The target was the beta-barrel domain-containing protein of Cephalotus follicularis annotated as retrovirus-related Pol polyprotein from transposon TNT 1-94-like.

Target sequence: MFMIELNLALTRRSSWVLDTGCGTNLCNSLQGLRNVRKLGTGDLELRLGDGSRIIAEAVGIYDVTLCNGYVLILDPCYFISNVVRNIISVSYLRNLGLEIRFQDIRCFAYSDNVCVGNGFIDNGLFVLTQPKILSIERSNRKDKEKLN

Starting minibinder sequence: EKKLKLKGVSKNGYVKFPKSDIEKAAKNEDVTLEVTQEFDDGDVTIELTFKPDDLEDVSGLAIKLTDDDGDSYTVYVSEDPEGLSVYVKKNKKN

The predicted pose of the binder on its target:
């Protein structure tokens, strides 16, 4: 039996912006990518929904774990170092058979009518949240965990 | 000083706690969720205690637990439109 008392301060979680304007998945960190292949200047130029252009620096596969433990595989995902937010293409999600449902300031991702992820409106954009990972090694006694 | 403990048991799925039950338990007191996950090789019971004001922060946690025998588990706490869902996964060998 595990007894866990959570004393949480407000914590920030990594999140992915749901976007309809790009058509592809973008990340701003190489650390999350596997099977990385570097791209040369001009190999791929992406046009965003506001008309701006960005140049992809690398491509790979990004495994995004959603809050219920569902693993969303972004293949491909392009690395662009100066993108402010990580981006999931809504059209990519639709091609995977995922449905995004909106309720007020919240959103929920469904696979075959099972809720597999959630998110919220953040600064005018809907995002899906990744879990914050906590590790607790001791058992058989009350354990306390604080997030900073 | 009455504390409500919400209990749930699952064998191969999510333990769900309706939003109304959580709100009722959270009347100026800490909320405790007791989740028992049945596995073929034994049950695991987890108590999660958090402040009502932390409810949004508890949703989206993945809590990794390791016992003295080296068995490890990951507890996912997530929110859906109906309330909180808790999923306990037994991890493969450490």
């Amino acid at each position: 039996m595990f007894m866990i008392e959570l004393n949480l301060a407000l914590t920030r979680r990594s999140s992915w912006v749901l976007d309809t304007g790009c058509g592809t998945n973008l990340c701003n960190s190489l650390q999350g990518l596997r099977n990385v292949r570097k791209l040369g200047t001009g190999d791929l130029e992406l046009r965003l929904g506001d008309g701006s252009r960005i140049i992809a620096e690398a491509v790979g596969i990004y495994d995004v774990t959603l809050c219920n433990g569902y693993v969303l595989i972004l293949d491909p995902c392009y690395f662009i170092s100066n993108v402010v937010r990580n981006i999931i293409s809504v059209s990519y999600l639709r091609n995977l058979g995922l449905e995004i449902r909106f309720q007020d300031i919240r959103c929920f991702a469904y696979s075959d009518n099972v809720c597999v992820g959630n998110g919220f409106i953040d600064n005018g954009l809907f995002v899906l949240t990744q879990p914050k990972i906590l590790s607790i090694e001791r058992s058989n006694r009350k354990d306390k965990e604080k997030l900073n | 000083e009455k504390k409500l403990k919400l209990k749930g048991v699952s064998k191969n799925g999510y333990v769900k706690f309706p939003k109304s039950d959580i709100e009722k338990a959270a009347k100026n007191e800490d909320v405790t969720l007791e989740v028992t996950q049945e596995f073929d090789d034994g049950d695991v019971t987890i108590e999660l205690t958090f402040k009502p004001d932390d409810l949004e922060d508890v949703s989206g946690l993945a809590i990794k637990l390791t016992d003295d025998d080296g068995d490890s588990y990951t507890v996912y706490v997530s929110e859906d439109p109906e309330g909180l869902s808790v999923y306990v996964k037994k991890n493969k060998k450490n």

All structures and effects on binding described here were computed predictions, not measurements.

The first mutant changed the binder's Ser78 to Trp and Tyr87 to Arg, on neighboring strands. Ser78 had rested against target Cys67 and Asn68, while Tyr87 only grazed Asn68. The pair was predicted to stabilize the complex greatly, and the mutant became the parent. Trp78 kept the serine's contacts and added a hydrogen bond to the backbone of target Cys115, and Arg87 bonded to the backbone of Asn68, which binder Tyr14 released. Long hydrogen-bond donors probably suited these backbone groups, though neither mutation was tested alone.

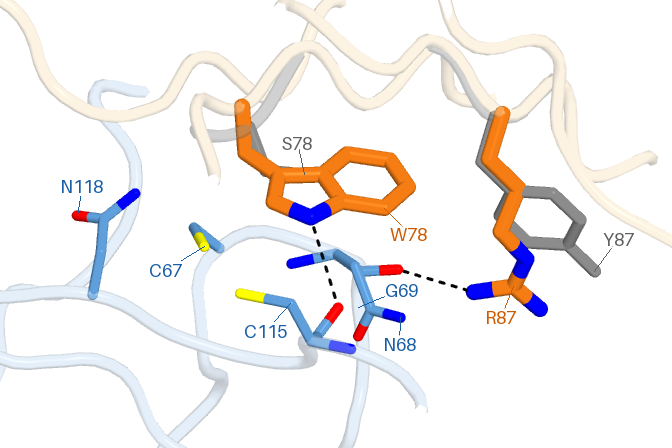
Ser78 to Trp and Tyr87 to Arg near target Cys67, Asn68 and Cys115, with old side chains gray, new ones orange and target residues blue. In every panel, a dashed line is a polar contact in that particular model; the description keeps to bonds found in a majority of the models.

Next came Lys51 to Asp, Val58 to Ile, Gly60 to Ala and Leu65 to Arg. Lys51 had no lasting contact, and Val58, also in a loop, touched target Leu8. Along a strand, Gly60 paired with the backbone of target Lys132, and Leu65 lay against target Phe2, Ile4 and Ile136. This mutant was predicted to bind better and became the parent. Ala60 added contact with target Cys67, Arg65 only brushed target Ile136 and Ser139, and Asp51 and Ile58 had no steady partners. The binder resettled, giving up contacts with the target's N-terminus while its Asn12 and Trp78 reached target Val114 and Val116. Closer contact with the barrel may have outweighed that loss.

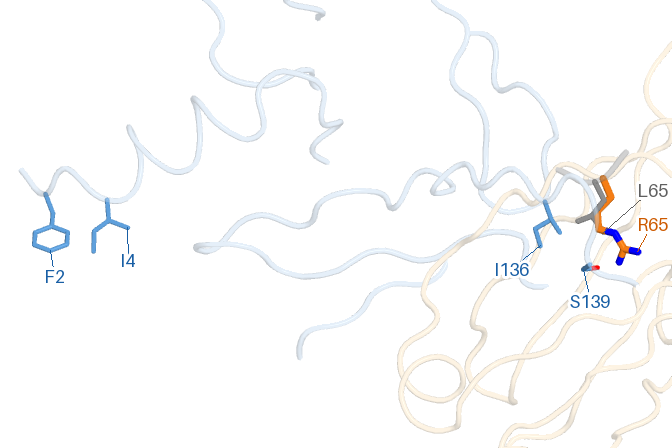
Leu65 to Arg, with target Phe2, Ile4, Ile136 and Ser139.

Glu79 to Phe replaced a strand residue that formed a salt bridge with target Arg106 and a hydrogen bond, through its backbone, to target Asn118. The predicted effect was strongly negative. The ring lay against target Arg106 and Phe108 and the backbone bond survived, but the binder moved and its Trp78 and Arg87 each lost a contact. Aromatic packing apparently could not replace the charge pair.

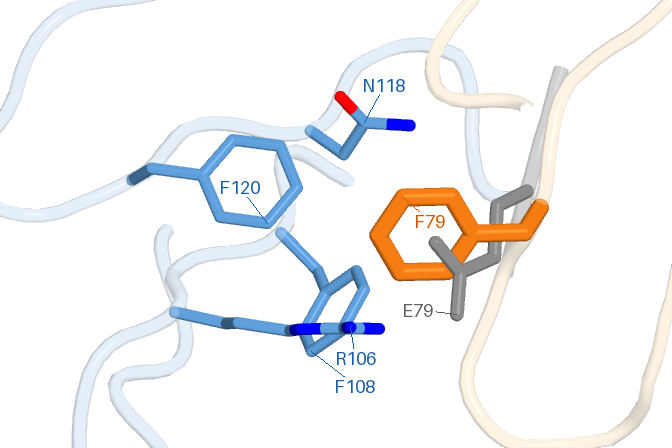
Glu79 to Phe, with target Arg106, Phe108 and Asn118.

Another mutant combined Ser59 to Met, Asp68 to Glu, Tyr76 to Thr and Trp78 to His. Ser59 had adjoined target Asn118 and Phe120, and Asp68 had no regular partner. Tyr76 covered target Asn68, Gly69 and Pro131, beside Trp78 on target Cys67, Asn68 and Val116. The set was predicted to weaken binding severely. No reliable placement emerged, so new contacts could not be read, but shrinking two aromatic residues at once was a plausible cause.

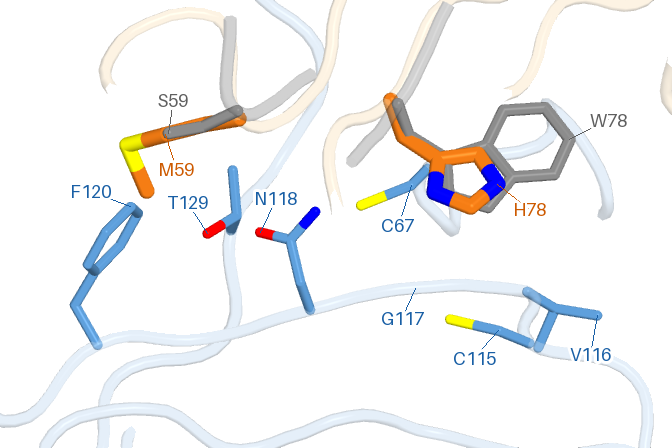
Trp78 to His and Ser59 to Met, laid onto the parent's pose, with target Cys67, Val116, Asn118 and Phe120.

Ala60 to Gly took away the methyl group that touched target Cys67, restoring the starting residue. The reversion was predicted to destabilize the complex sharply. Gly60 still paired with the backbone of target Lys132, but the Cys67 contact vanished, and binder Asn12, Tyr14 and Ser59 lost interactions as the binder shifted. The methyl probably filled a small space and steadied the strand, since glycine is much more flexible.

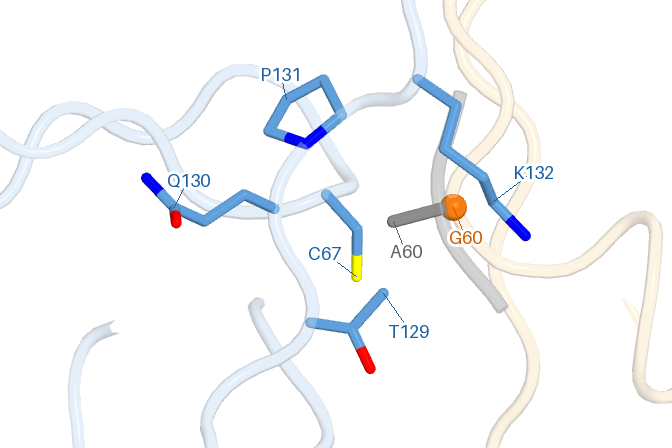
Ala60 to Gly, with target Cys67, Pro131 and Lys132.

Tyr76 to Phe, Trp78 to Ser, Glu79 to Val and Arg87 to Tyr were then made together. The old residues had spanned the target's Cys67 to Tyr70 segment and reached its Cys115, Arg106 and Pro131. This combination was expected to hurt greatly. The model could not position the mutant with confidence, perhaps because it both undid the first pair of mutations and removed the salt bridge.

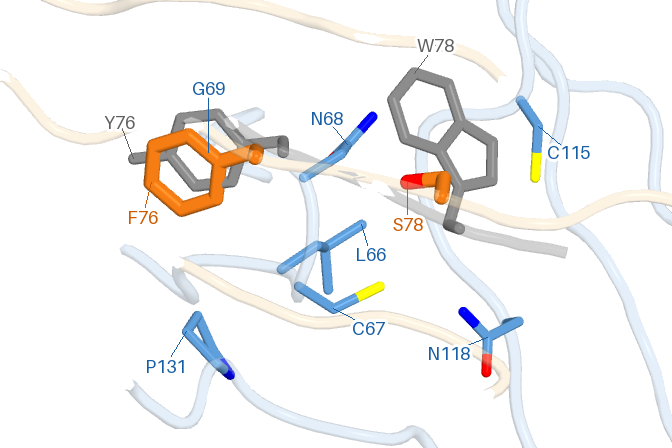
Tyr76 to Phe and Trp78 to Ser, with target Cys67, Asn68, Gly69 and Pro131.

The following mutant carried Ser59 to Tyr, Ala60 to Asn, Arg65 to Lys and Arg87 to Lys. In the parent, these positions met target Asn118 and Phe120, Cys67 and Lys132, the fringe of Ile136 and Ser139, and Asn68 and Tyr70, respectively. It was predicted to bind far worse. Asn60 gained target Thr129 and a hydrogen bond to Asn118, but Tyr59 lost both of the serine's partners and Lys87 no longer reached Tyr70. Larger residues at 59 and 60 may have displaced the binder, although the four effects could not be separated.

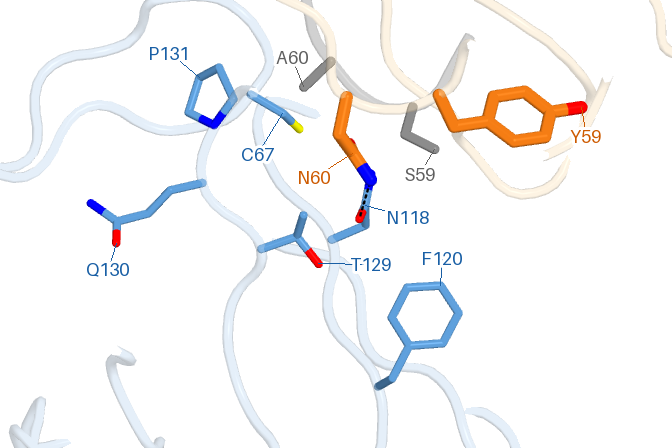
Ala60 to Asn and Ser59 to Tyr, with target Cys67, Asn118, Phe120 and Thr129.

Asp68 to Ala, at a loop position with no steady contact, accompanied Tyr76 to Arg, where the ring had lain over target Asn68, Gly69 and Pro131. Together they were predicted to weaken binding greatly. Ala68 skimmed target Arg138, while Arg76 kept Asn68 and Gly69 but lost Pro131. Aromatic rings pack well against proline, and a flexible, charged chain was probably a poor substitute.

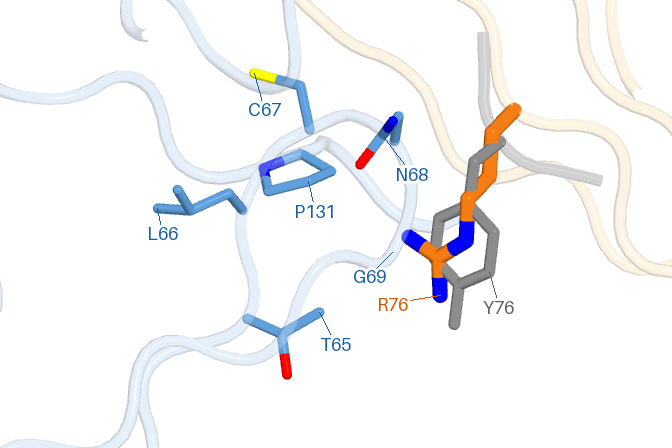
Tyr76 to Arg, with target Asn68, Gly69 and Pro131.

Lys64 to Asn was paired with Glu79 to Tyr. Lys64 had leaned on target Ile133 and paired with the backbone of target Leu134, and Glu79 held target Arg106 and Asn118. The predicted effect was large and negative. Asn64 added a backbone bond to target Ile136 but left Ile133, and Tyr79 merely lay against Arg106. Losing the salt bridge was again a likely contributor.

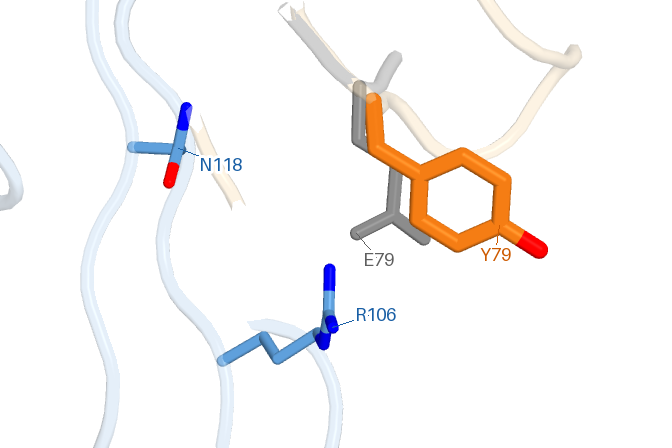
Glu79 to Tyr, with target Arg106 and Asn118.

Lys64 to Thr changed the strand residue beside target Ile133 on its own. The mutation was predicted to destabilize the complex substantially. Like asparagine, threonine bonded to the backbones of target Leu134 and Ile136 but missed Ile133. Binder Arg65 gained a salt bridge to target Glu145, while Trp78 and Arg87 slipped off target Val116 and Tyr70. The long aliphatic stem of lysine may have helped hold the parent's alignment.

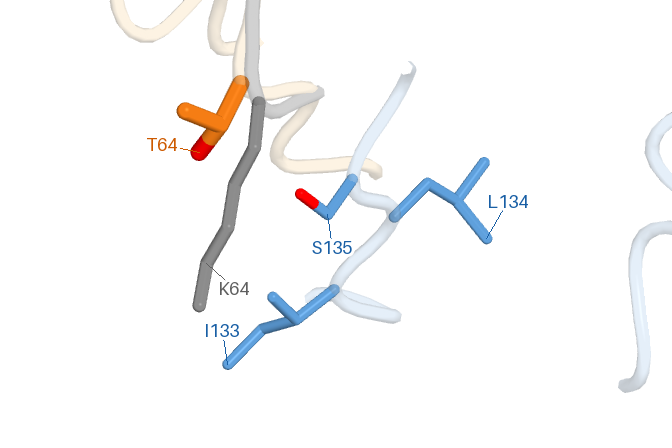
Lys64 to Thr, with target Ile133, Leu134 and Ser135.

In the next mutant, Leu61 to Lys altered a contact with target Lys132 and Leu134, and Trp78 to Asn altered the residue against target Cys67, Asn68 and Val116. A much weaker complex was predicted. Asn78 kept the bond to target Cys115 and added one to Asn118 but lost Val116, and Lys61 retained only Leu134. Hydrogen bonds seemingly could not stand in for the indole's broad surface, and Lys61 may also have been repelled by Lys132.

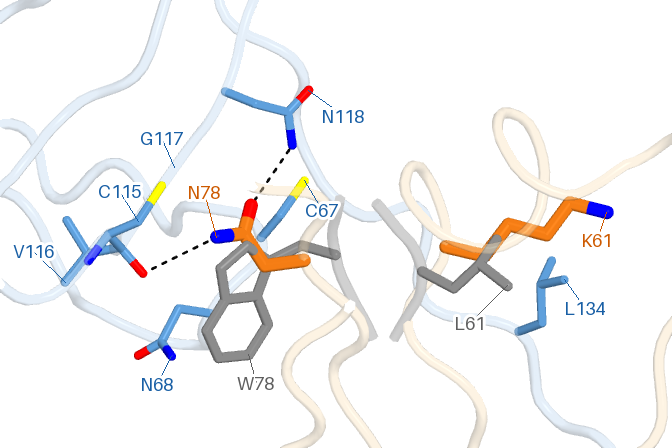
Trp78 to Asn and Leu61 to Lys, with target Cys67, Val116, Asn118 and Leu134.

Asn12 to Ile, Ala60 to Trp, Lys64 to Trp and Trp78 to Ser replaced residues touching target Val114, Cys67, Ile133 and Val116, respectively. The mutant was predicted to bind much worse. Its position on the target was too uncertain to interpret. Crowding at 60 and loss of the indole at 78 were both reasonable suspects.

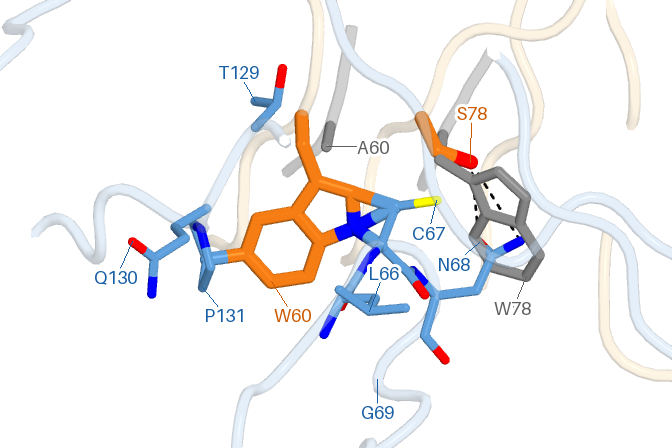
Ala60 to Trp and Trp78 to Ser, with target Cys67, Asn68 and Pro131.

Asp67 to Lys reversed the charge of a binder strand residue with no persistent target contact. It was predicted to strengthen binding, and this mutant became the parent. Lys67 found no partner either, but the complex rearranged around the target's C-terminal tail. Binder Asp30 formed a salt bridge with target Lys144, while binder Leu48 and the backbone of Thr49 engaged target Glu145. The effect seemed indirect, and the contacts did not reveal its cause.

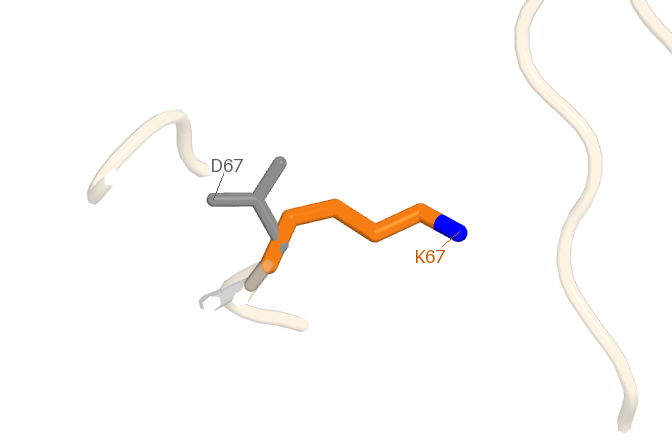
Asp67 to Lys, with the old binder laid onto the new pose and no target residue close enough to draw.

Lys3 to Glu, Asp30 to Glu, Leu61 to Met and Glu79 to Gly followed. Lys3 had sat near the like charges of target Arg141 and Lys142, Asp30 and Glu79 paired with target Lys144 and Arg106, and Leu61 now touched target Leu147. The combination was expected to hurt. Glu3 and Glu30 had no steady partners, Met61 made only glancing contacts, and Gly79 kept just its backbone bond. Any relief of repulsion was probably outweighed by losing both salt bridges and several tail contacts.

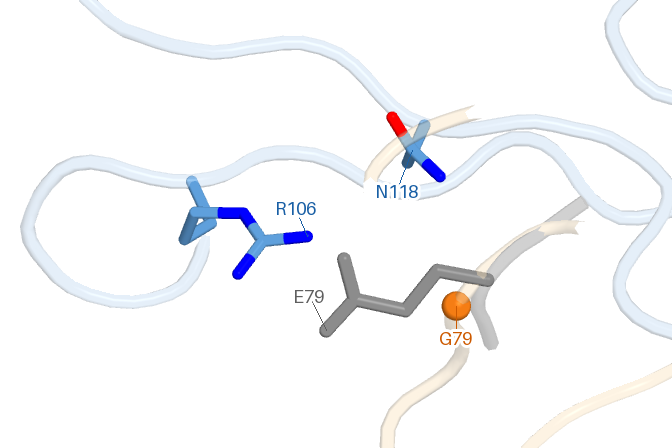
Glu79 to Gly, with target Arg106 and Asn118.

Thr49 to His changed the strand residue paired with the backbone of target Glu145. This mutant was predicted to bind worse. His49 rested against target Lys144, but the pairing disappeared, along with the tail contacts of binder Asp30, Leu48 and Phe50. Beta-branched threonine favors strands and may have kept this edge ready to receive the tail.

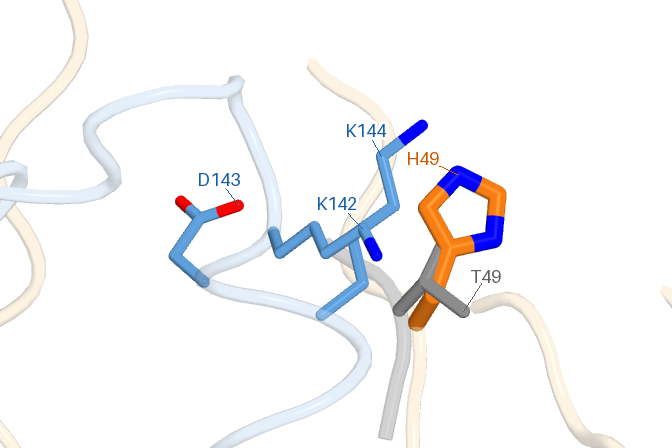
Thr49 to His, with target Lys142, Asp143 and Lys144.

Asp54 to Leu, in a helix touching target Leu147, was combined with Glu79 to Ala, opposite target Arg106. The pair was predicted to weaken binding greatly. Leu54 kept Leu147 and added target Asn148, while Ala79 retained only its backbone bond to target Asn118. The missing salt bridge was the likelier cause, consistent with the other replacements of Glu79.

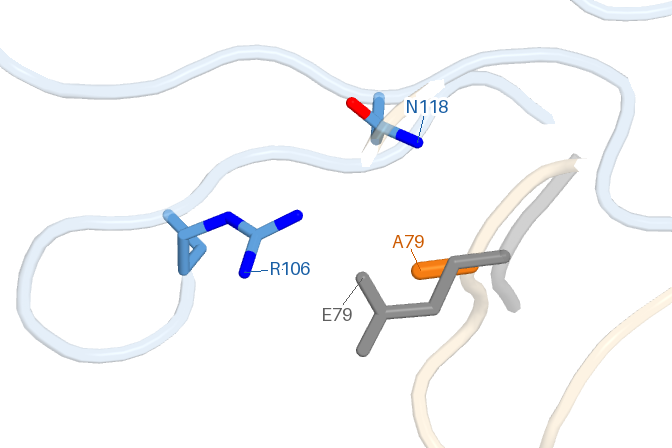
Glu79 to Ala, with target Arg106 and Asn118.

The best design carried Lys51 to Asp, Val58 to Ile, Gly60 to Ala, Leu65 to Arg, Asp67 to Lys, Ser78 to Trp and Tyr87 to Arg. It was predicted to bind far better than the start, with a confidently modelled interface.

Final sequence: EKKLKLKGVSKNGYVKFPKSDIEKAAKNEDVTLEVTQEFDDGDVTIELTFDPDDLEDISALAIKRTKDDGDSYTVYVWEDPEGLSVRVKKNKKN

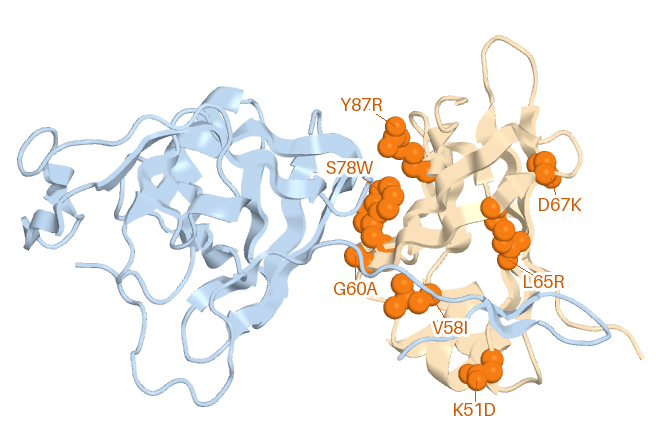
The whole final complex, with the target pale blue, the binder pale orange and side chains that differ from the start as orange spheres.

Overall, the predictions favored a binder strand paired with target Lys132 and Leu134, with a small alanine at 60 against target Cys67 and a long lysine at 64. They favored an acid at 79 for target Arg106. Single mutations supported these three choices. Combined mutations suggested Tyr76 over target Pro131, Trp78 between target Cys67 and Val116, and Arg87 reaching target Asn68 and Tyr70. At the target's tail, the preferred design used Thr49 for backbone pairing, aspartates at 30 and 51 for Lys144, and Arg65 for Glu145, with Lys67 apparently helping indirectly. The predictions disfavored glycine at 60, short side chains at 64, histidine at 49 and uncharged residues at 79, and less certainly bulk at 59 and 60 or loss of the large rings at 76 and 78.